# Reading the interface of a minibinder and a histidine kinase

The surface this binder covers has two parts: an exposed β-strand edge and, beside it, a stretch of helices bearing both polar and hydrophobic side chains. It belongs to a histidine kinase from Mucilaginibacter, and the sequence shown may be just one domain of that protein.

Target sequence: MSVIFLEDKMRKVAEQESRVRKSVFRHWEAERKRMADVLQEDIAQLVAIAKIKLSESNAVDVDNCLAMALKQLNRLSFEMKPQILEHFGLAAALQELIAHNVSAAADYSITHVTELPEDMDPLMEAAIFRLIQDVLGNLLSLKLRALNFEINREDECIAIKSLITVDSFNGEASSRLTEQALTKNIVHIMYLFDAEATFLFHNDYKVEMTIHLNEKHLH

The starting minibinder, 93 residues long: MKTIFYFEDDDGSPLYVEEEYDEENGETIYHFRPLSPVSLDEFHRLFRKARRYVPEDGGDYGNFELTIRLLRFDSDDDDDDLFFIFFLRIPNL

A model of the two together, with the target as the first chain:
């Protein structure tokens, strides 16, 4: 291997790492803007309407507006969980994310793997959190019996396995599941990490969705 | 052994189909893939079409596998359509 070939390979790796960091940062800036818009356009408006209803002596409408504002504020607070990730690590952030969503749904169980891979790049941890957050949010719109996550290092990749159990599975249901699991946000993360997605559909109403995020270019 | 043929519908959307016999398990495996990379919307449409080959009720041939790989764009606009290659592996008939 010539010195020129090695230098060229190192340069290409550095360029890809810089591109990934820029894209992750841009994604987080977009999320901060969306959160700011929710605060300004939704929550502040509900509070303003509540003030108007108070001047009209309509206590029921005031209470309803404030209850809706508090509900939206609580939802937004949970969406800001990336700060928990930075201070308490990925395992704590995922546990909180899953616990919040399980309490909102009555007819299924959700667990996660608590033994996470060691020494992950912060960008990889952020990507894993966003990926699971989106998958969980999207799949909860379906009638699931169970949803479990496993996260393991496999060679040069981090494998995120989603173990999904449904009541019945037909062609339309499997297509709907795939559409909910592969949204533009998730595909964008997959593209940034040179990812591969595999769905294994079982006859016993189980789906194993595995997304392999390539870790090679982050170290 | 592999047998290659095309699967077409009224829209002229081609799917490349390969047939492989797995002697170890005594199974015939069908591999579906597009002839060229496709957009996300077209992937969903083609998968829905190919999925109709998988038995839905009472079959002994329940397991199938879908693998999706993305192709990189040369566009300056990162929000353009991404291209997909997918492989749908369906064991048995």
């Amino acid at each position: 291997m010539s010195v020129i070939f090695l230098e060229d390979k190192m340069r290409k790796v550095a360029e890809q790492e810089s591109r990934v960091r820029k894209s992750v940062f841009r994604h987080w800036e977009a999320e901060r803007k969306r959160m700011a818009d929710v605060l300004q356009e939704d929550i502040a408006q509900l509070v303003a309407i509540a003030k108007i209803k108070l001047s009209e002596s309509n206590a029921v409408d005031v209470d309803n507006c404030l209850a809706m504002a508090l509900k939206q504020l609580n939802r937004l607070s949970f969406e800001m969980k990336p700060q928990i990730l930075e201070h308490f690590g990925l395992a704590a952030a995922l546990q909180e994310l899953i616990a919040h969503n399980v309490s909102a749904a009555a007819d299924y169980s959700i667990t996660h793997v608590t033994e996470l891979p060691e020494d992950m790049d912060p960008l990889m941890e952020a990507a894993i959190f966003r990926l699971i957050q989106d998958v969980l949010g999207n799949l909860l719109s379906l009638k699931l019996r169970a949803l479990n996550f496993e996260i393991n290092r496999e060679d040069e990749c981090i494998a995120i396995k989603s173990l999904i159990t449904v009541d019945s599975f037909n062609g339309e249901a499997s297509s709907r599941l795939t559409e909910q699991a592969l949204t533009k946000n998730i595909v964008h993360i997959m593209y940034l990490f040179d990812a591969e997605a595999t769905f294994l559909f079982h006859n016993d109403y189980k789906v194993e969705m595995t997304i392999h995020l390539n870790e090679k270019h982050l170290h | 052994m592999k047998t290659i043929f095309y699967f077409e519908d009224d829209d002229g959307s081609p799917l490349y189909v390969e047939e492989e016999y797995d002697e170890e398990n005594g199974e015939t495996i069908y591999h579906f893939r597009p002839l060229s990379p496709v957009s996300l919307d077209e992937f969903h449409r083609l998968f829905r079409k190919a999925r109709r080959y998988v038995p839905e009720d009472g079959g002994d041939y329940g397991n199938f596998e879908l693998t999706i790989r993305l192709l990189r764009f040369d566009s300056d606009d990162d929000d353009d359509d991404l291209f997909f290659i997918f492989f749908l592996r369906i064991p048995n008939l």

All structures and effects on binding described here come from computer prediction, not from experiments.

At the start, the binder's strand 4 pairs with the target's strand through backbone hydrogen bonds to Ala197, Phe199 and Phe201. The binder's helix 1 lies across the target from Gly171 to Val187. Each round makes one or more swaps in the binder and compares the result with the reference, the best design so far.

## The helix face and the strand edge

Round 1. What does F47Y+R51Y do, placing two tyrosines on the binder's helix 1?

Prediction: The modelled interaction stays about as strong. Phe47 rests against the target's Ser175 and Thr178, while Arg51 meets Gly171 and hydrogen-bonds to Ser174. After the swaps, Tyr47 supplies the bond to Ser174 but leaves Thr178, and Tyr51 lies over Gly171, Glu172 and Ser175. Nearby, the binder's Val54 reaches Gly171, but its Phe43 loses Leu182 and its Glu56 loses a hydrogen bond. Gains and losses seem to cancel, and the starting design remains the reference.

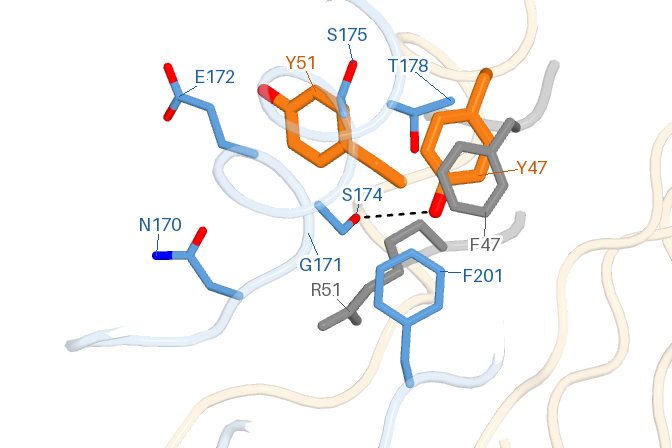
F47Y+R51Y near the target's Gly171, Ser174, Ser175 and Thr178, with old side chains in gray, new ones in orange and target residues in blue. Throughout, dashed lines are the polar contacts of just the one model drawn; a bond that most other predictions lack is treated as absent in the text.

Round 2. How does N63Q fare in the binder loop leading into strand 4?

Prediction: The calculation has no real preference. Asn63 hydrogen-bonds to the backbone of the target's Asn203. Glutamine carries the same amide one carbon farther out, loses that bond and only grazes Phe201 and His202. The bond appears dispensable, and the swap is dropped.

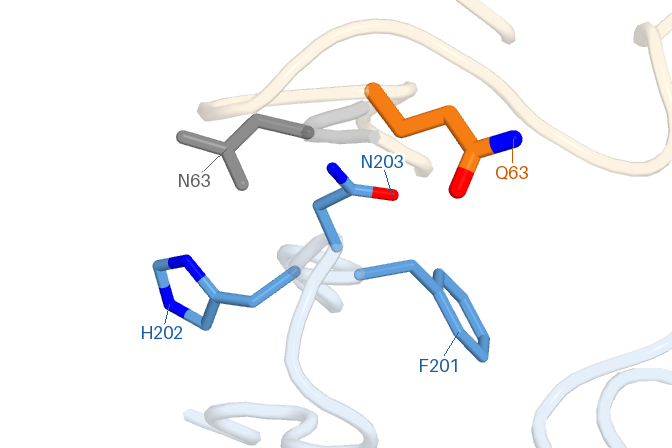
N63Q beside the target's Phe201, His202 and Asn203.

Round 3. What follows from E56K+T67I, a charge reversal in a loop and a more hydrophobic residue on strand 4?

Prediction: Binding is expected to change little. Glu56 hydrogen-bonds to the backbone of the target's Gly171, whereas Lys56 makes no lasting contact. Ile67, β-branched like the threonine it replaces, leans on the same target residue, Glu196, a charged partner that probably offers little to a greasier side chain. Neither swap is kept.

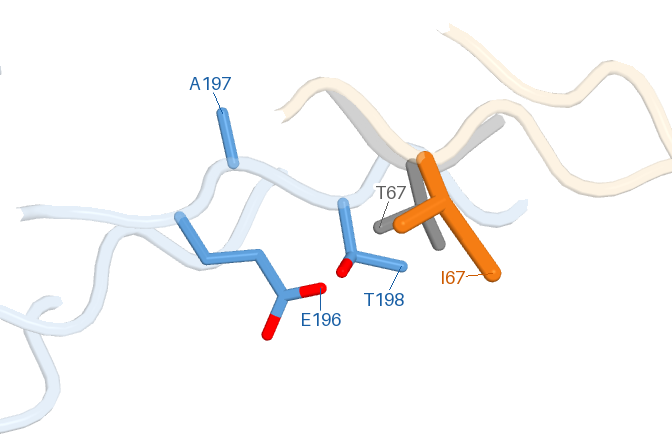
T67I with the target's Glu196, Ala197 and Thr198.

Round 4. What happens with R72Y, farther along strand 4?

Prediction: The swap leaves modelled binding roughly where it was. Arg72 sits near the target's Arg19, a pairing of like charges. Tyr72 removes that pairing and brushes the target's Tyr191, which the binder's Phe73 now also contacts. Any repulsion may have been mild, as it often is between flexible surface side chains. The reference is unchanged.

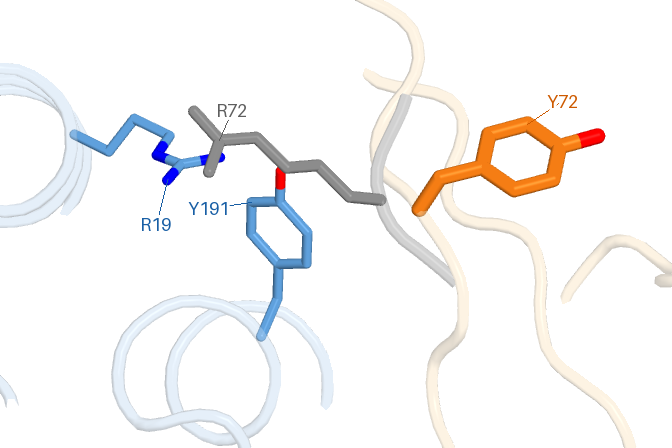
R72Y with the target's Arg19 and Tyr191.

## Strand 4 and the surfaces it meets

Round 5. Does the calculation distinguish two isomers in L70I, on strand 4?

Prediction: Yes, the swap is predicted to improve binding. Both side chains sit against the target's hydrophobic patch of Val187, Met190 and Tyr191, so the partners alone do not explain it. Isoleucine branches closer to the backbone and may hold this segment in a better position. Some way off, the binder's Asn63 also gains a hydrogen bond to His202. The design with Ile70 becomes the reference.

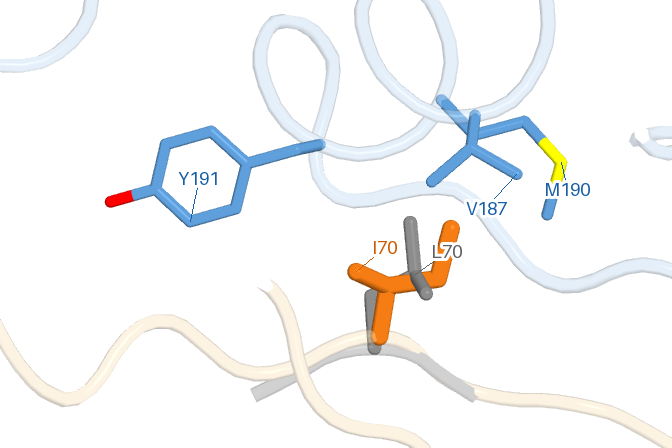
L70I against the target's Val187, Met190 and Tyr191.

Round 6. What is the effect of R48L+R69A, removing arginines from helix 1 and strand 4?

Prediction: The modelled interaction gets weaker. In this reference Arg48 only skims the target's Ser175, as does Leu48. Arg69 lies against Glu196, while Ala69 just reaches Ala195. The binder's His44 also loses Thr178, its Phe47 loses Phe201, and its Asn63 loses the bond to His202. Positive charge may suit a surface carrying Glu179, Asp194 and Glu196, but neither swap can be blamed alone. Both arginines stay.

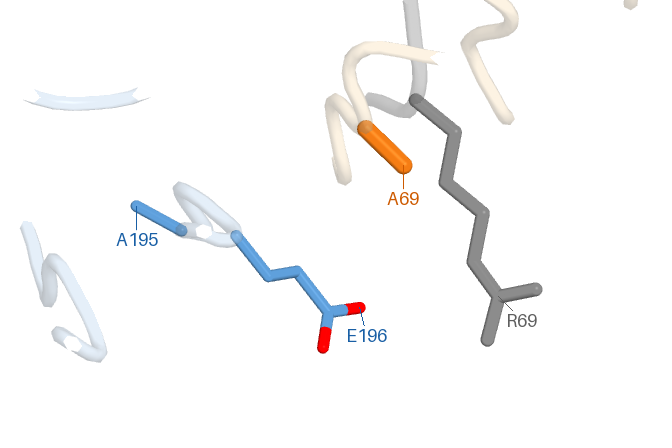
R69A near the target's Ala195 and Glu196.

Round 7. How does E65L, trading charge for hydrocarbon on strand 4, turn out?

Prediction: It is neither favored nor disfavored. Glu65 touches the target's Thr198, and Leu65 touches Leu200 instead. Two leucines are a natural match, but the binder's Phe43 and His44 both lose Thr178, which may offset any benefit. Glu65 is retained.

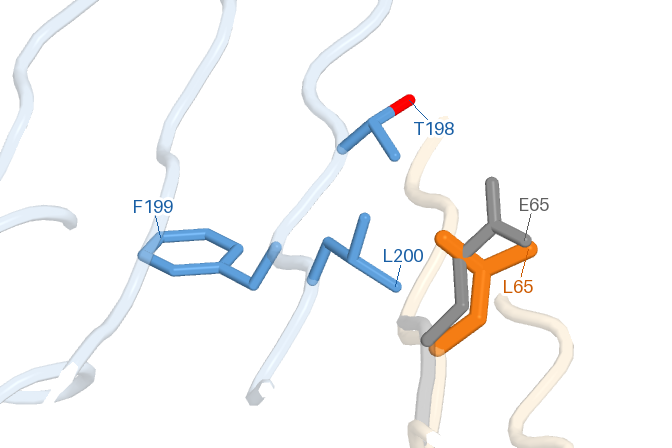
E65L across from the target's Thr198, Phe199 and Leu200.

Round 8. What comes of I68L+L71M, both on strand 4?

Prediction: Computed binding holds about level. Ile68 fits against the target's Leu182 and Phe199 and forms a backbone hydrogen bond with Ala197. Leu68 keeps only that bond. Leu71 has a marginal contact with Tyr191, and Met71 has no consistent partner. Backbone pairing may matter more here than the exact side-chain fit. The reference stands.

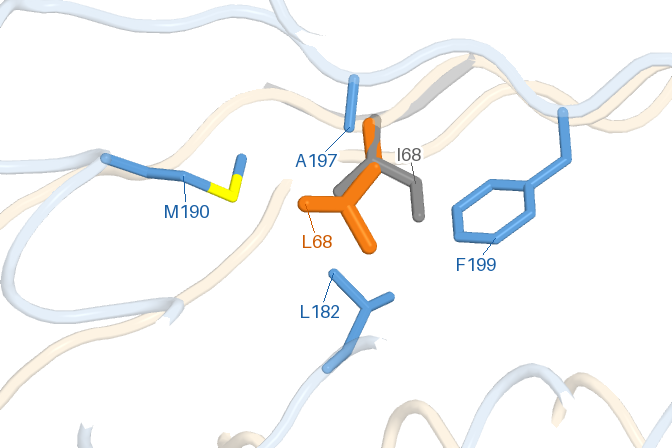
I68L among the target's Leu182, Met190, Ala197 and Phe199.

Round 9. What does I70P do, bringing proline into strand 4?

Prediction: This swap is predicted to boost binding. Pro70 keeps the target's Met190 and Tyr191 but gives up Val187, and the binder's Ile68 shifts from Phe199 to Ala197. Proline lacks a backbone NH and often disrupts strands, but position 70 lies beyond the stretch that pairs with the target. Its ring may fix the backbone in a useful shape while presenting a compact nonpolar face. Pro70 is carried into the new reference.

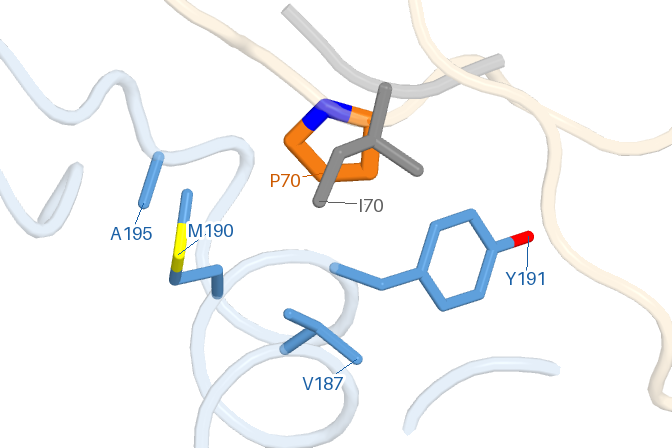
I70P with the target's Val187, Met190, Tyr191 and Ala195.

Round 10. And what of P70M, a long, flexible side chain in the same place?

Prediction: The modelled interaction gets much weaker. Met70 reaches the target's Val187 as well as Met190 and Tyr191. The binder's Ile68 moves back from Ala197 to Phe199, and its Arg69 loses a salt bridge with Asp194. Leucine, isoleucine and methionine all touch the same patch, yet proline does best while touching less of it. That suggests compactness and backbone restraint count for more than reach. Pro70 stays.

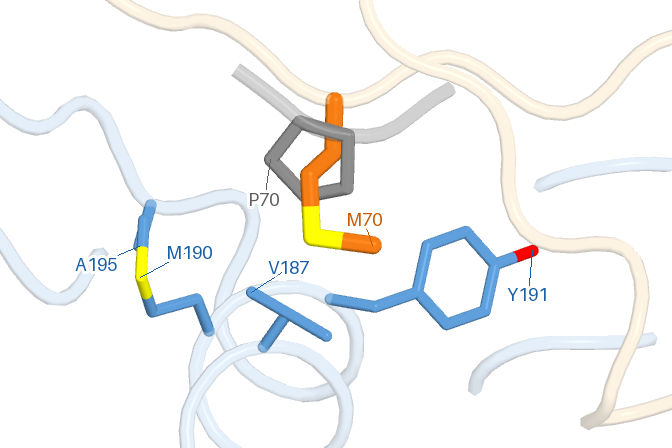
P70M with the target's Val187, Met190, Tyr191 and Ala195.

## Helix 1 and its surroundings

Round 11. How does the design respond to F47I+I68V, with smaller side chains on helix 1 and strand 4?

Prediction: The pair is predicted to impair binding. Phe47 spans the target's Ser175, Thr178 and Phe201, linking its helix and strand, while Ile47 settles against none of them. Val68 keeps Leu182 and the backbone bond to Ala197 but no longer rests against that alanine. Losing the aromatic ring is a plausible cause, although the swaps are not separated. Both are discarded.

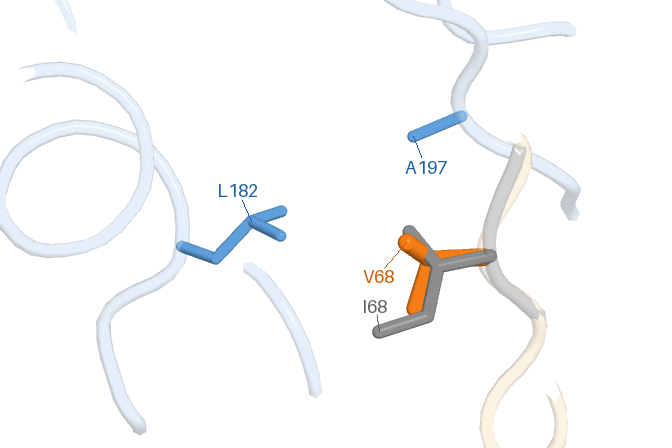
I68V beside the target's Leu182 and Ala197.

Round 12. What does a larger ring on helix 1 bring in H44Y?

Prediction: The calculation disfavors it. Like His44, Tyr44 lies against the target's Glu179, and it adds a hydrogen bond to the backbone of Leu182. However, the binder's Leu40 loses Val187, Phe43 loses Leu182 and Phe47 loses Phe201. The bulkier ring may nudge the helix away from these hydrophobic partners. His44 remains.

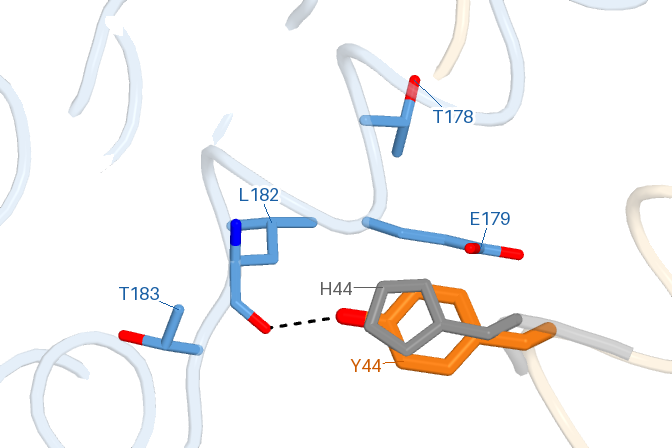
H44Y near the target's Thr178, Glu179, Leu182 and Thr183.

Round 13. Does E56L, in the loop after helix 1, make a difference?

Prediction: No appreciable change in binding is computed. Glu56 now touches the target's Asn170, and Leu56 finds no stable partner. As with lysine earlier, losing this loop contact seems to cost little. The swap is set aside.

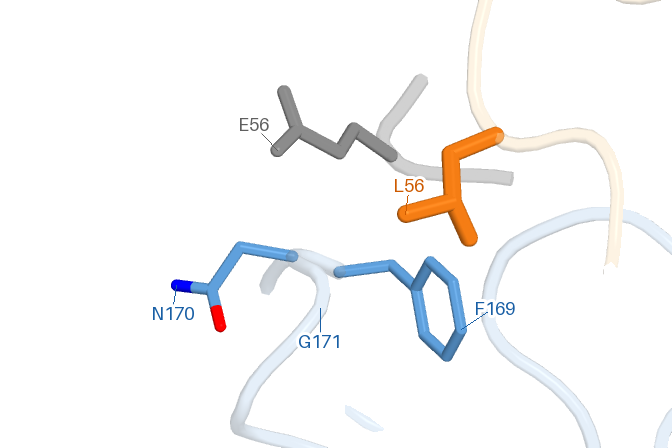
E56L near the target's Phe169, Asn170 and Gly171.

Round 14. What results from R51L+R72Y, replacing arginines on helix 1 and strand 4?

Prediction: The modelled interaction gets stronger. Arg51 contacts the target's Gly171, and Leu51 covers both Gly171 and Ser175. Tyr72 touches Tyr191 more lightly than Arg72 does, but the binder's Phe73 gains that contact and its Tyr61 gains Asn170. Leucine favors helices and may sit well over such small residues. R72Y alone was neutral on an earlier reference, which hints at Leu51 without isolating it. Both swaps join the reference.

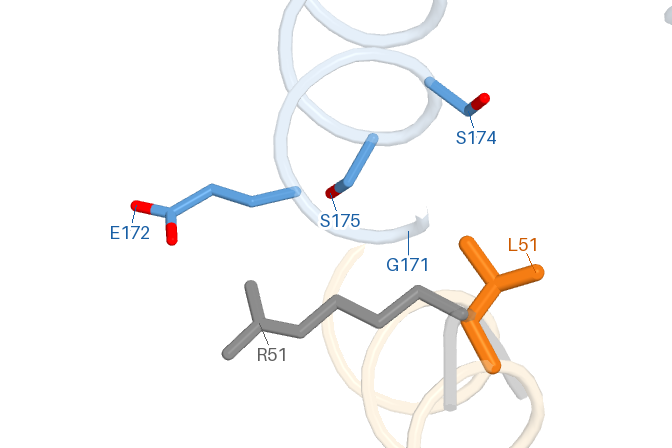
R51L over the target's Gly171, Glu172, Ser174 and Ser175.

Round 15. How does H44K fare, putting a positive charge on helix 1?

Prediction: Modelled binding is essentially unchanged. In this reference His44 touches the target's Thr178 and Glu179 and hydrogen-bonds to the Leu182 backbone. Lys44 keeps only the Glu179 contact, with no salt bridge. A flexible side chain may be easier to accommodate here than tyrosine's large ring. His44 is kept.

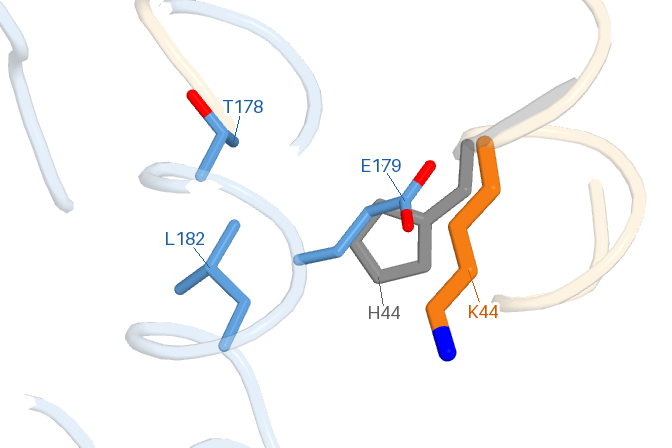
H44K with the target's Thr178, Glu179 and Leu182.

## The complete interface

The best design is the reference from round 14, which differs from the start by R51L+L70P+R72Y. The calculation favors it over the start by a wide margin and places its interface with confidence.

Final sequence: MKTIFYFEDDDGSPLYVEEEYDEENGETIYHFRPLSPVSLDEFHRLFRKALRYVPEDGGDYGNFELTIRPLYFDSDDDDDDLFFIFFLRIPNL

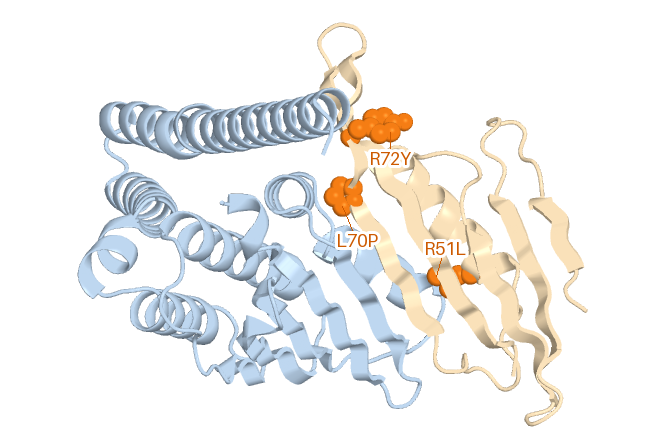
The whole final complex, with the target in pale blue, the binder in pale orange and side chains that differ from the start as orange spheres.

The predicted interface rests on binder residues Phe64, Leu66 and Ile68 pairing with the target's Phe201, Phe199 and Ala197. Around that strand, nonpolar binder residues Leu40, Phe43, Phe73, Leu82 and Phe84 cover Leu182, Val187 and Tyr191. Of all these binder positions, only 68 was varied.

The predictions favor a compact, rigid residue at binder position 70, with proline the best tried against the target's Met190 and Tyr191. With less certainty, because the swaps came in pairs, they favor an aromatic ring at 47, leucine at 51 together with tyrosine at 72, and arginines at 48 and 69, which form salt bridges with the target's Glu179 and Asp194 in the final model. Binder positions 56, 63, 65 and 67 tolerate the swaps tried without gaining from them. What the predictions disfavor is methionine at 70, tyrosine at 44, shrinking 47 and 68 together, and removing the arginines at both 48 and 69.